Interviewer: The target is a histidine kinase from Oceanospirillaceae, possibly a single domain of it: MSQLAAHFDQEALSMLQEVMDDEFPELVDVYLRDSDQRLPLLHQAIAAESADDIRELAHSFKGASSNVSAHVLAELCFGLEKAGRDNELANVQEQLSDIEREYHQVKSLLQGMING

The starting binder is a nanobody: QVQLQESGGGLVQAGGSLRLSCAASGRTFVLRGVGWFRQAPGKEREFVAAVDWKDGRTYNADSVKGRFTISRDNAKNTVSLQMNSLKPEDTAVYYCAASFLVEYSDDYYAYWGQGTQVTVSS

The predicted pose of the binder on its target:
């Protein structure tokens, strides 16, 4: 199994690359810049115990990650979104840690695709 | 940052019309899917209409076909939703949303406006 298949829906990612063509590097840049900013905002929302902010930021992260076909990351973000929606905040720090680990893999792989 | 701002909501009688507008700012040229979702009290947010920003192709939910028309204005970087023949069941908060490609599920949209209330009285 390729490294991409462990983190992405490869068929969807290939289609995204084809549709975006020479715009794909800019799409990746937008995704990574926005997602890098989402992480500290999520940390702040968790520290403030703001279920609404957690829900909104996690939903945005889920949507962006689904768009780049990073389905594993999107599922993790959905879990955090649900925690915020249900105001069940006991495990959200651990959930965010899982998201960060997966995001670092996604980021490294996307950067490799546009640099190679 | 990509930012979306809705305007044009309000109170209207059944059978009336409203025109919603969504202004987009920031780095928006790779966001091909721009459109509208709505959420009535106690219901899930649902797709209404979207336009592919690059080719102008439009997409409508079945429940609004023939009544709502989505359009884009590339010069003003806005998307509009003309809502005709409004019914009480169209009452909802309407959200502008954007994604890299046109999608029907809210799960794929990363960028959202604050929402604008549309209320249709009988």
């Amino acid at each position: 199994m390729s490294q991409l298949a462990a983190h992405f829906d490869q068929e969807a990612l290939s289609m995204l690359q084809e549709v975006m063509d020479d715009e794909f590097p800019e799409l990746v840049d937008v995704y990574l810049r926005d997602s890098d900013q989402r992480l500290p905002l999520l940390h702040q929302a968790i520290a403030a115990e703001s279920a609404d902010d957690i829900r909104e930021l996690a939903h945005s992260f889920k949507g962006a990650s689904s768009n780049v076909s990073a389905h594993v990351l999107a599922e993790l973000c959905f879990g955090l979104e649900k925690a915020g929606r249900d105001n069940e905040l006991a495990n959200v720090q651990e959930q965010l840690s899982d998201i960060e680990r997966e995001y670092h893999q996604v980021k490294s792989l996307l950067q490799g695709m546009i640099n190679g | 940052q990509v930012q979306l701002q809705e305007s044009g909501g309000g109170l209207v009688q059944a059978g009336g019309s409203l025109r919603l507008s969504c202004a987009a700012s920031g780095r928006t040229f790779v966001l091909r899917g721009v459109g509208w979702f709505r959420q009535a009290p106690g219901k899930e947010r649902e797709f209404v209409a979207a336009v592919d920003w690059k080719d102008g192709r439009t997409y409508n939910a079945d429940s609004v076909k023939g009544r709502f028309t989505i359009s884009r204005d590339n010069a003003k970087n806005t998307v509009s939703l003309q809502m005709n023949s409004l019914k009480p069941e169209d009452t909802a908060v309407y959200y502008c949303a954007a994604s890299f490609l046109v999608e029907y599920s809210d799960d794929y949209y990363a960028y959202w406006g604050q929402g604008t209330q549309v209320t249709v009285s009988s």

How does it sit?

Designer: Against a helical surface. The structures and effects all come from computation, with no experiment behind them, and numbering runs sequentially along each chain, not by an antibody scheme. In the binder's CDR1, Arg27 forms salt bridges with the target's Glu26 and Asp29, while Phe29 and Val30 rest on the same helix. In CDR3, Phe100 fills a largely hydrophobic patch around the target's Leu27, and residues 106 to 111 run along the helix spanning His59 to Asn67, also reaching Asp34. This design is the first reference, the best so far against which each trial is compared.

Interviewer: How does binding shift, if at all, with Phe100Tyr/Tyr109Arg?

Designer: It is predicted to shift downward. In CDR3, Tyr100 keeps most of the phenylalanine's contacts but loses the target's Val30, and Arg109, like the tyrosine before it, only grazes the target near His59. A hydroxyl may suit the greasy patch poorly, but either swap could be responsible.

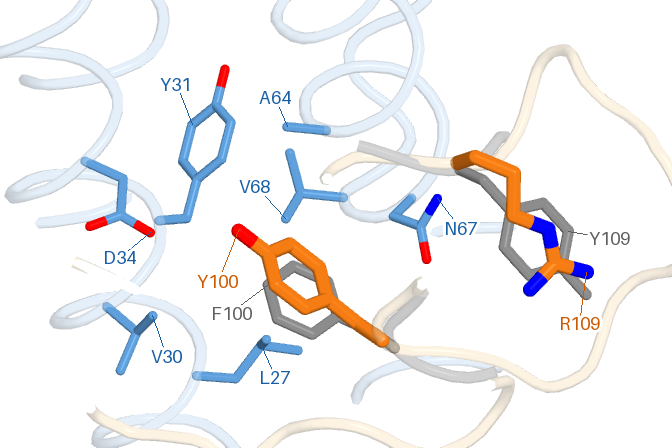
Phe100Tyr/Tyr109Arg near the target's Leu27, Tyr31 and Asn67, with old side chains gray, new ones orange and target residues blue. The close-ups each come from a single predicted structure, whose polar contacts are dashed; the text goes by what most predictions agree on, which may be fewer bonds.

Interviewer: What's the verdict on Val30Lys?

Designer: Unfavorable, with weaker predicted binding. The binder's valine nestles against the target's Met20, Glu26, Leu27 and Val30. Lysine gives all that up for a salt bridge with Glu23, which apparently cannot repay the lost packing.

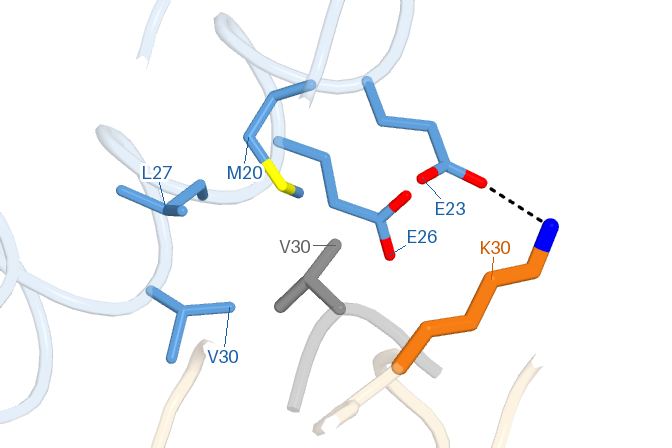
Val30Lys with the target's Met20, Glu23, Glu26, Leu27 and Val30.

Interviewer: Would Tyr108Thr make the binder worse or better?

Designer: Neither, in the prediction. This CDR3 position loses its packing against the target's Ser66 but keeps its backbone hydrogen bond to Asn67, so the ring seems dispensable. The reference stays as it is.

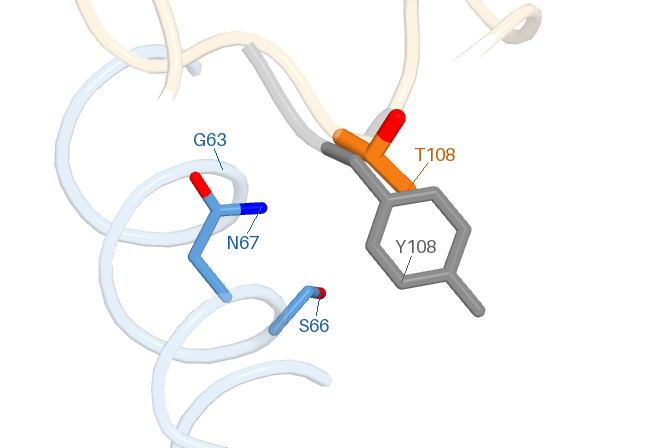
Tyr108Thr beside the target's Gly63, Ser66 and Asn67.

Interviewer: Does Val30Ile/Ser99Tyr reduce affinity?

Designer: Yes, predicted affinity falls sharply, and the binder cannot be placed reliably. In the reference, its Val30 is already well packed, and Ser99 in CDR3 just brushes the target's Asn67. Both swaps add bulk, so crowding is plausible, though I can't say at which site.

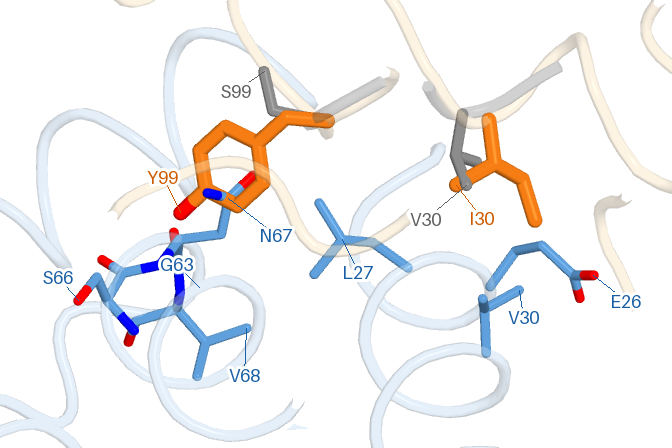
Val30Ile/Ser99Tyr laid onto the reference pose, near the target's Leu27, Val30 and Asn67.

Interviewer: What's the likely effect of Ala110Lys?

Designer: Likely a large loss in predicted binding, with no dependable pose. The CDR3 alanine lies against the target's Ser60 and Ala64, and its backbone hydrogen-bonds to Ser60. So close an approach probably leaves no room for a long, charged side chain.

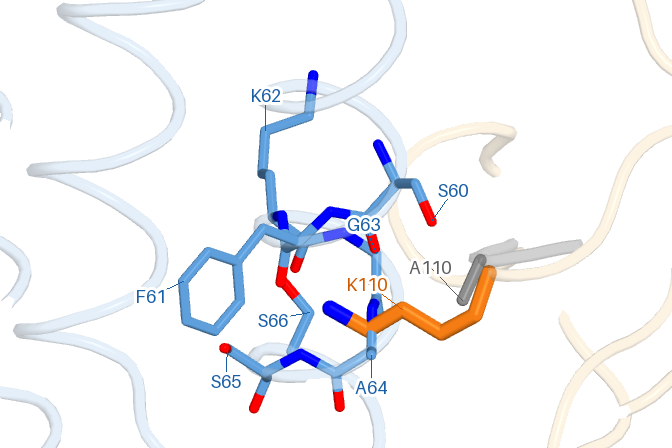
Ala110Lys laid onto the reference pose, by the target's Ser60, Gly63 and Ala64.

Interviewer: Does Phe29Ser weaken the interaction?

Designer: No, the modelled interaction tightens. The CDR1 phenylalanine leans on the target's Glu26, whereas serine hardly reaches it. Meanwhile, the binder's Arg27 gains packing against the target's Val30, and the binder's Val30 loses Met20. Perhaps a small polar residue suits this acidic edge and lets the loop settle. Ser29 joins the reference.

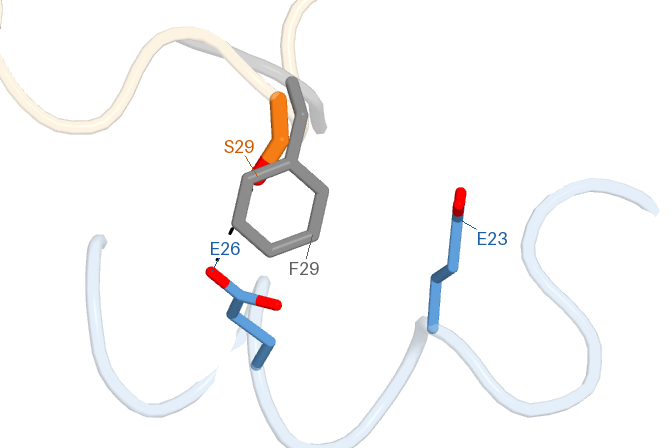
Phe29Ser near the target's Glu23 and Glu26.

Interviewer: Which way does binding move with Ser29Ala/Leu101Pro?

Designer: Steeply downward, by the prediction. Position 29 remains marginal, now skimming the target's Glu23 instead of Glu26. In CDR3, proline trades leucine's contact with Leu16 for one with Asn67. It also restricts the backbone and may distort the loop, but the alanine's share is unknown.

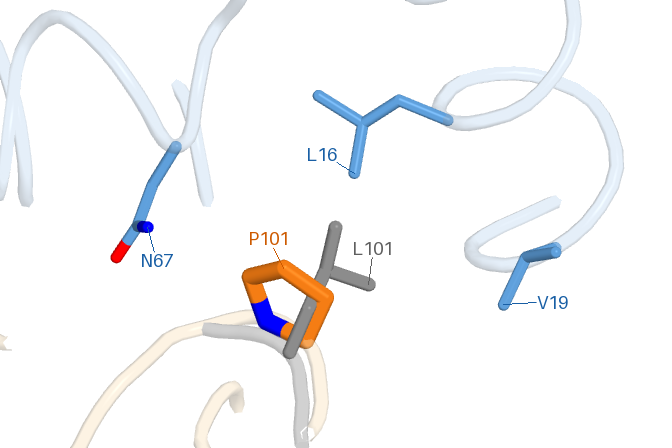
The Leu101Pro swap with the target's Leu16, Val19 and Asn67.

Interviewer: What's the verdict on Asp106Leu?

Designer: Unfavorable, with much weaker predicted binding. This CDR3 position keeps its backbone hydrogen bond to the target's His59, and leucine even adds packing there, so the contacts don't explain the drop. Aspartate may help shape the loop or better suit a polar setting.

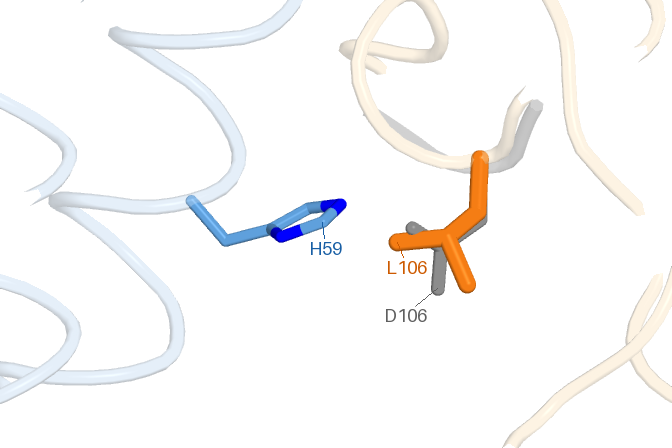
Asp106Leu beside the target's His59.

Interviewer: Would Tyr109Asp make it worse or better?

Designer: Far worse, in the model, with no trustworthy placement. The tyrosine scarcely meets the target's His59 and Gly63, so lost contact is a poor explanation. Its ring may instead support the fold of CDR3, which a small charged group could not do.

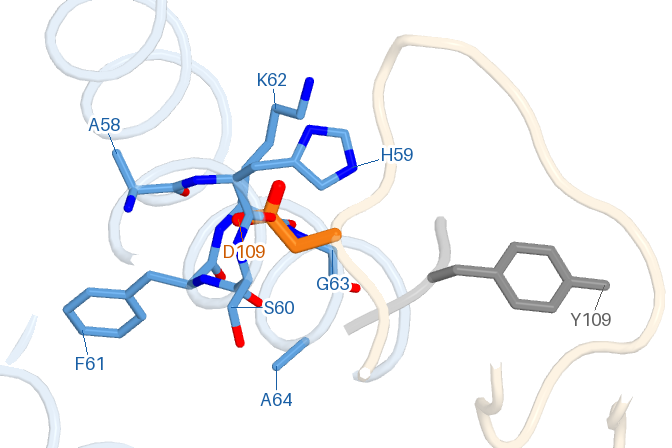
Tyr109Asp laid onto the reference pose, near the target's His59, Ser60 and Gly63.

Interviewer: Does Phe100Met reduce affinity?

Designer: No, predicted affinity increases. Methionine keeps the packing against the target's Leu27, Val30 and Asn67 and the backbone hydrogen bond to Asn67, while letting go of Tyr31 and Val68. Next door, the binder's Leu101 moves from Leu16 to Asn67. A flexible hydrophobic chain may fit the patch more comfortably than a rigid ring. The reference now carries Ser29 and Met100.

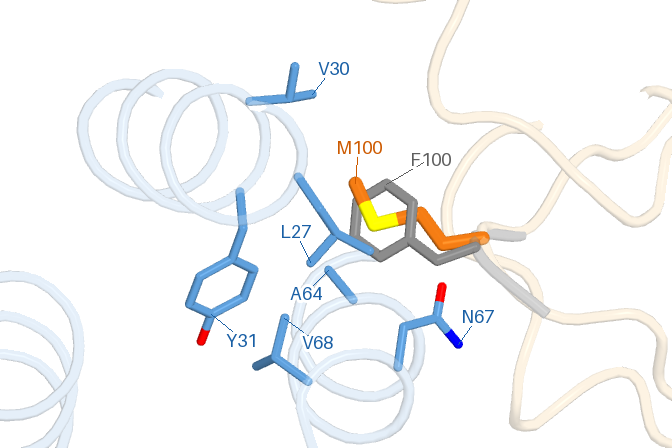
Phe100Met among the target's Leu27, Val30, Tyr31, Asn67 and Val68.

Interviewer: What's the likely effect of Tyr109Trp/Tyr111Phe?

Designer: Likely a heavy loss of computed binding. Trp109 still makes only glancing contact. Phe111 rests against the target's Asp34 but lacks the hydroxyl for the tyrosine's hydrogen bond, and the binder's Met100 slips off the target's Val30. The missing bond is a reasonable suspect, though the larger ring at 109 could also unsettle CDR3.

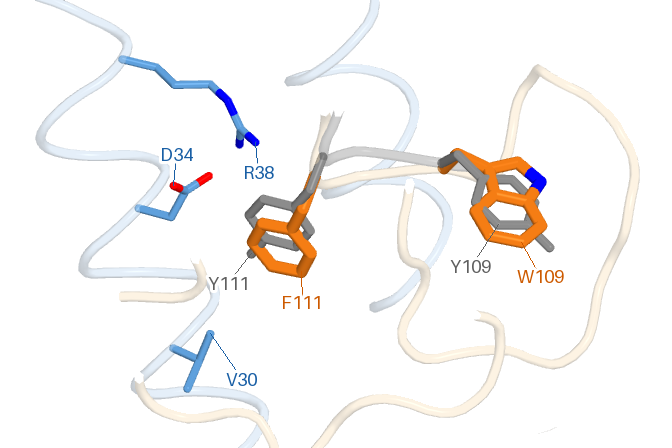
Tyr109Trp/Tyr111Phe, with the target's Val30, Asp34 and Arg38.

Interviewer: Does Ser29Asn weaken the interaction?

Designer: No, the predicted interaction is essentially unaffected. Asparagine, like serine, only brushes the target's Glu26, consistent with an edge position that accepts modest polar side chains. The reference keeps serine.

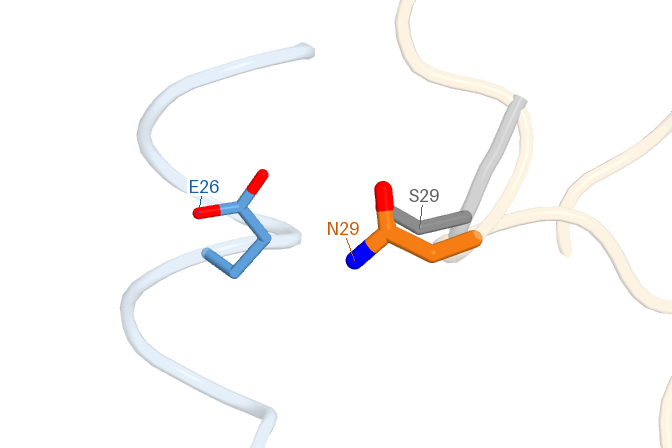
Ser29Asn next to the target's Glu26.

Interviewer: How does binding shift with Lys54Val?

Designer: The prediction shifts far downward, and the pose becomes uncertain. In the reference, this CDR2 lysine forms a salt bridge with the target's Glu23. Valine has neither the reach nor the charge, so the swap probably removes an anchor.

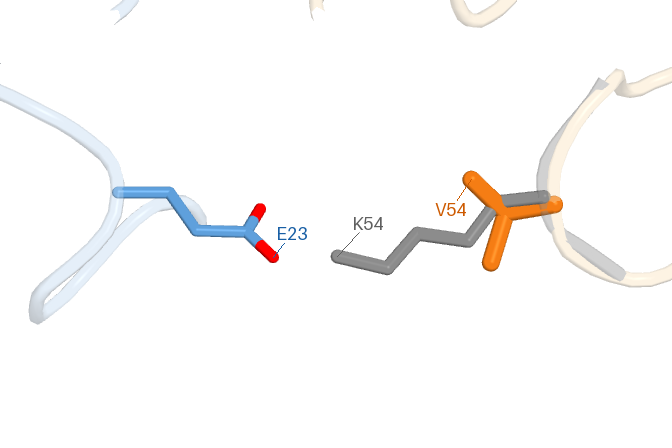
Lys54Val laid onto the reference pose, with the target's Glu23.

Interviewer: What's the verdict on Tyr109His/Ala110Ser?

Designer: Unfavorable, with far weaker modelled binding and no convincing pose. Histidine replaces the lightly touching tyrosine, and serine adds a hydroxyl where alanine sits against the target's Ala64. Each position has already proved sensitive to a single swap, so either could account for this.

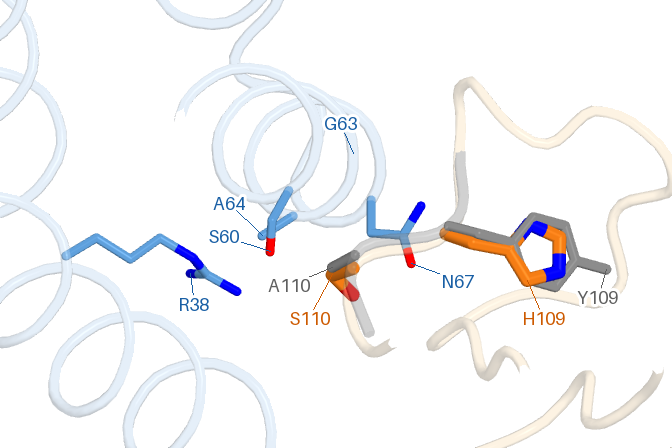
Tyr109His/Ala110Ser near the target's Ser60, Gly63 and Ala64.

Interviewer: Would Asp52Asn/Val102Phe make it worse or better?

Designer: Better, according to the prediction. Neither position 52 in CDR2 nor 102 in CDR3 holds a steady contact with the target, before or after. Elsewhere, the binder's Arg32 gains packing against Met20 and a salt bridge with Glu23, and its Asp106 gains a further hydrogen bond to His59. The effect looks indirect: removing a negative charge might free Arg32, or phenylalanine might brace the loop. I can't separate the two, and both enter the reference.

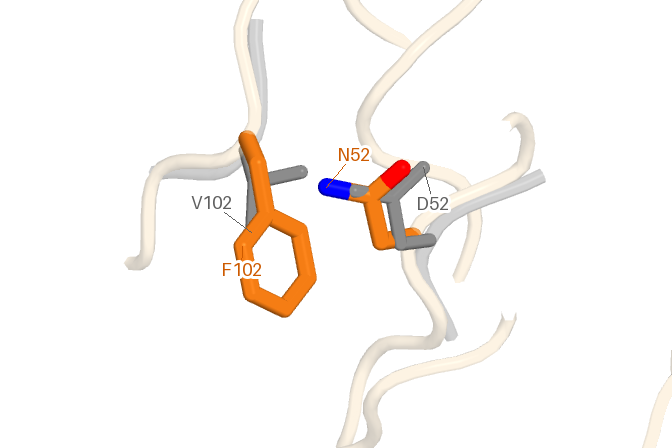
Asp52Asn/Val102Phe, with no target residue close enough to be drawn.

Interviewer: Does Arg27Lys/Arg32Asn reduce affinity?

Designer: Yes, predicted affinity drops greatly, and no reliable pose emerges. In the reference, these CDR1 arginines pair with the target's acids, Arg27 with Glu26 and Asp29, and Arg32 with Glu23. Lysine keeps the charge but lacks arginine's broad hydrogen-bonding group, while asparagine loses both charge and length. Either could loosen the grip, and the arginines stay.

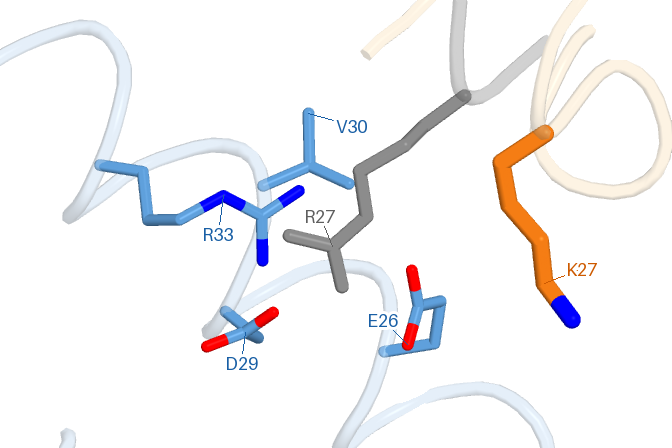
The Arg27Lys swap with the target's Glu26, Asp29, Val30 and Arg33.

Interviewer: Which design comes out best overall?

Designer: The one carrying Phe29Ser/Asp52Asn/Phe100Met/Val102Phe. It has a confidently modelled interface and is predicted to bind far better than the start. Its sequence is: QVQLQESGGGLVQAGGSLRLSCAASGRTSVLRGVGWFRQAPGKEREFVAAVNWKDGRTYNADSVKGRFTISRDNAKNTVSLQMNSLKPEDTAVYYCAASMLFEYSDDYYAYWGQGTQVTVSS

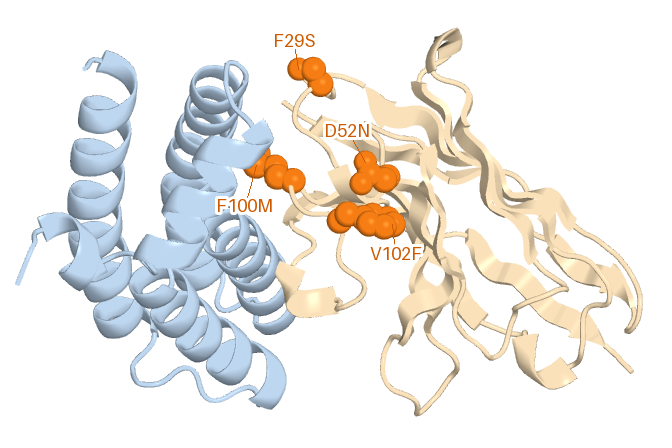
The whole final complex, with the target pale blue, the binder pale orange and side chains that differ from the start as orange spheres.

Interviewer: What does this target want from a binder?

Designer: The predictions favor positive side chains facing its acidic Glu23, Glu26 and Asp29, supplied here by the binder's Arg27, Arg32 and Lys54. Its hydrophobic patch around Leu27 and Val30 suits valine at binder position 30 and methionine at 100, while a small polar residue serves at 29.

Along the helix from His59 to Asn67, they favor a close-lying CDR3 held by backbone hydrogen bonds, with aspartate at 106, tyrosine at 109 and tiny alanine at 110. The binder's Asp107 pairs with Lys62 and its Tyr111 with Asp34, though neither is tested alone, and position 108 can do without its ring. Asn52 and Phe102 appear to help as a pair, without steady contacts of their own.

The changes to avoid, on these predictions, are putting lysine in the close-packed positions 30 or 110, removing the charges that face the acidic helix, and replacing Asp106 or Tyr109 on the assumption that a side chain with little target contact is free to change.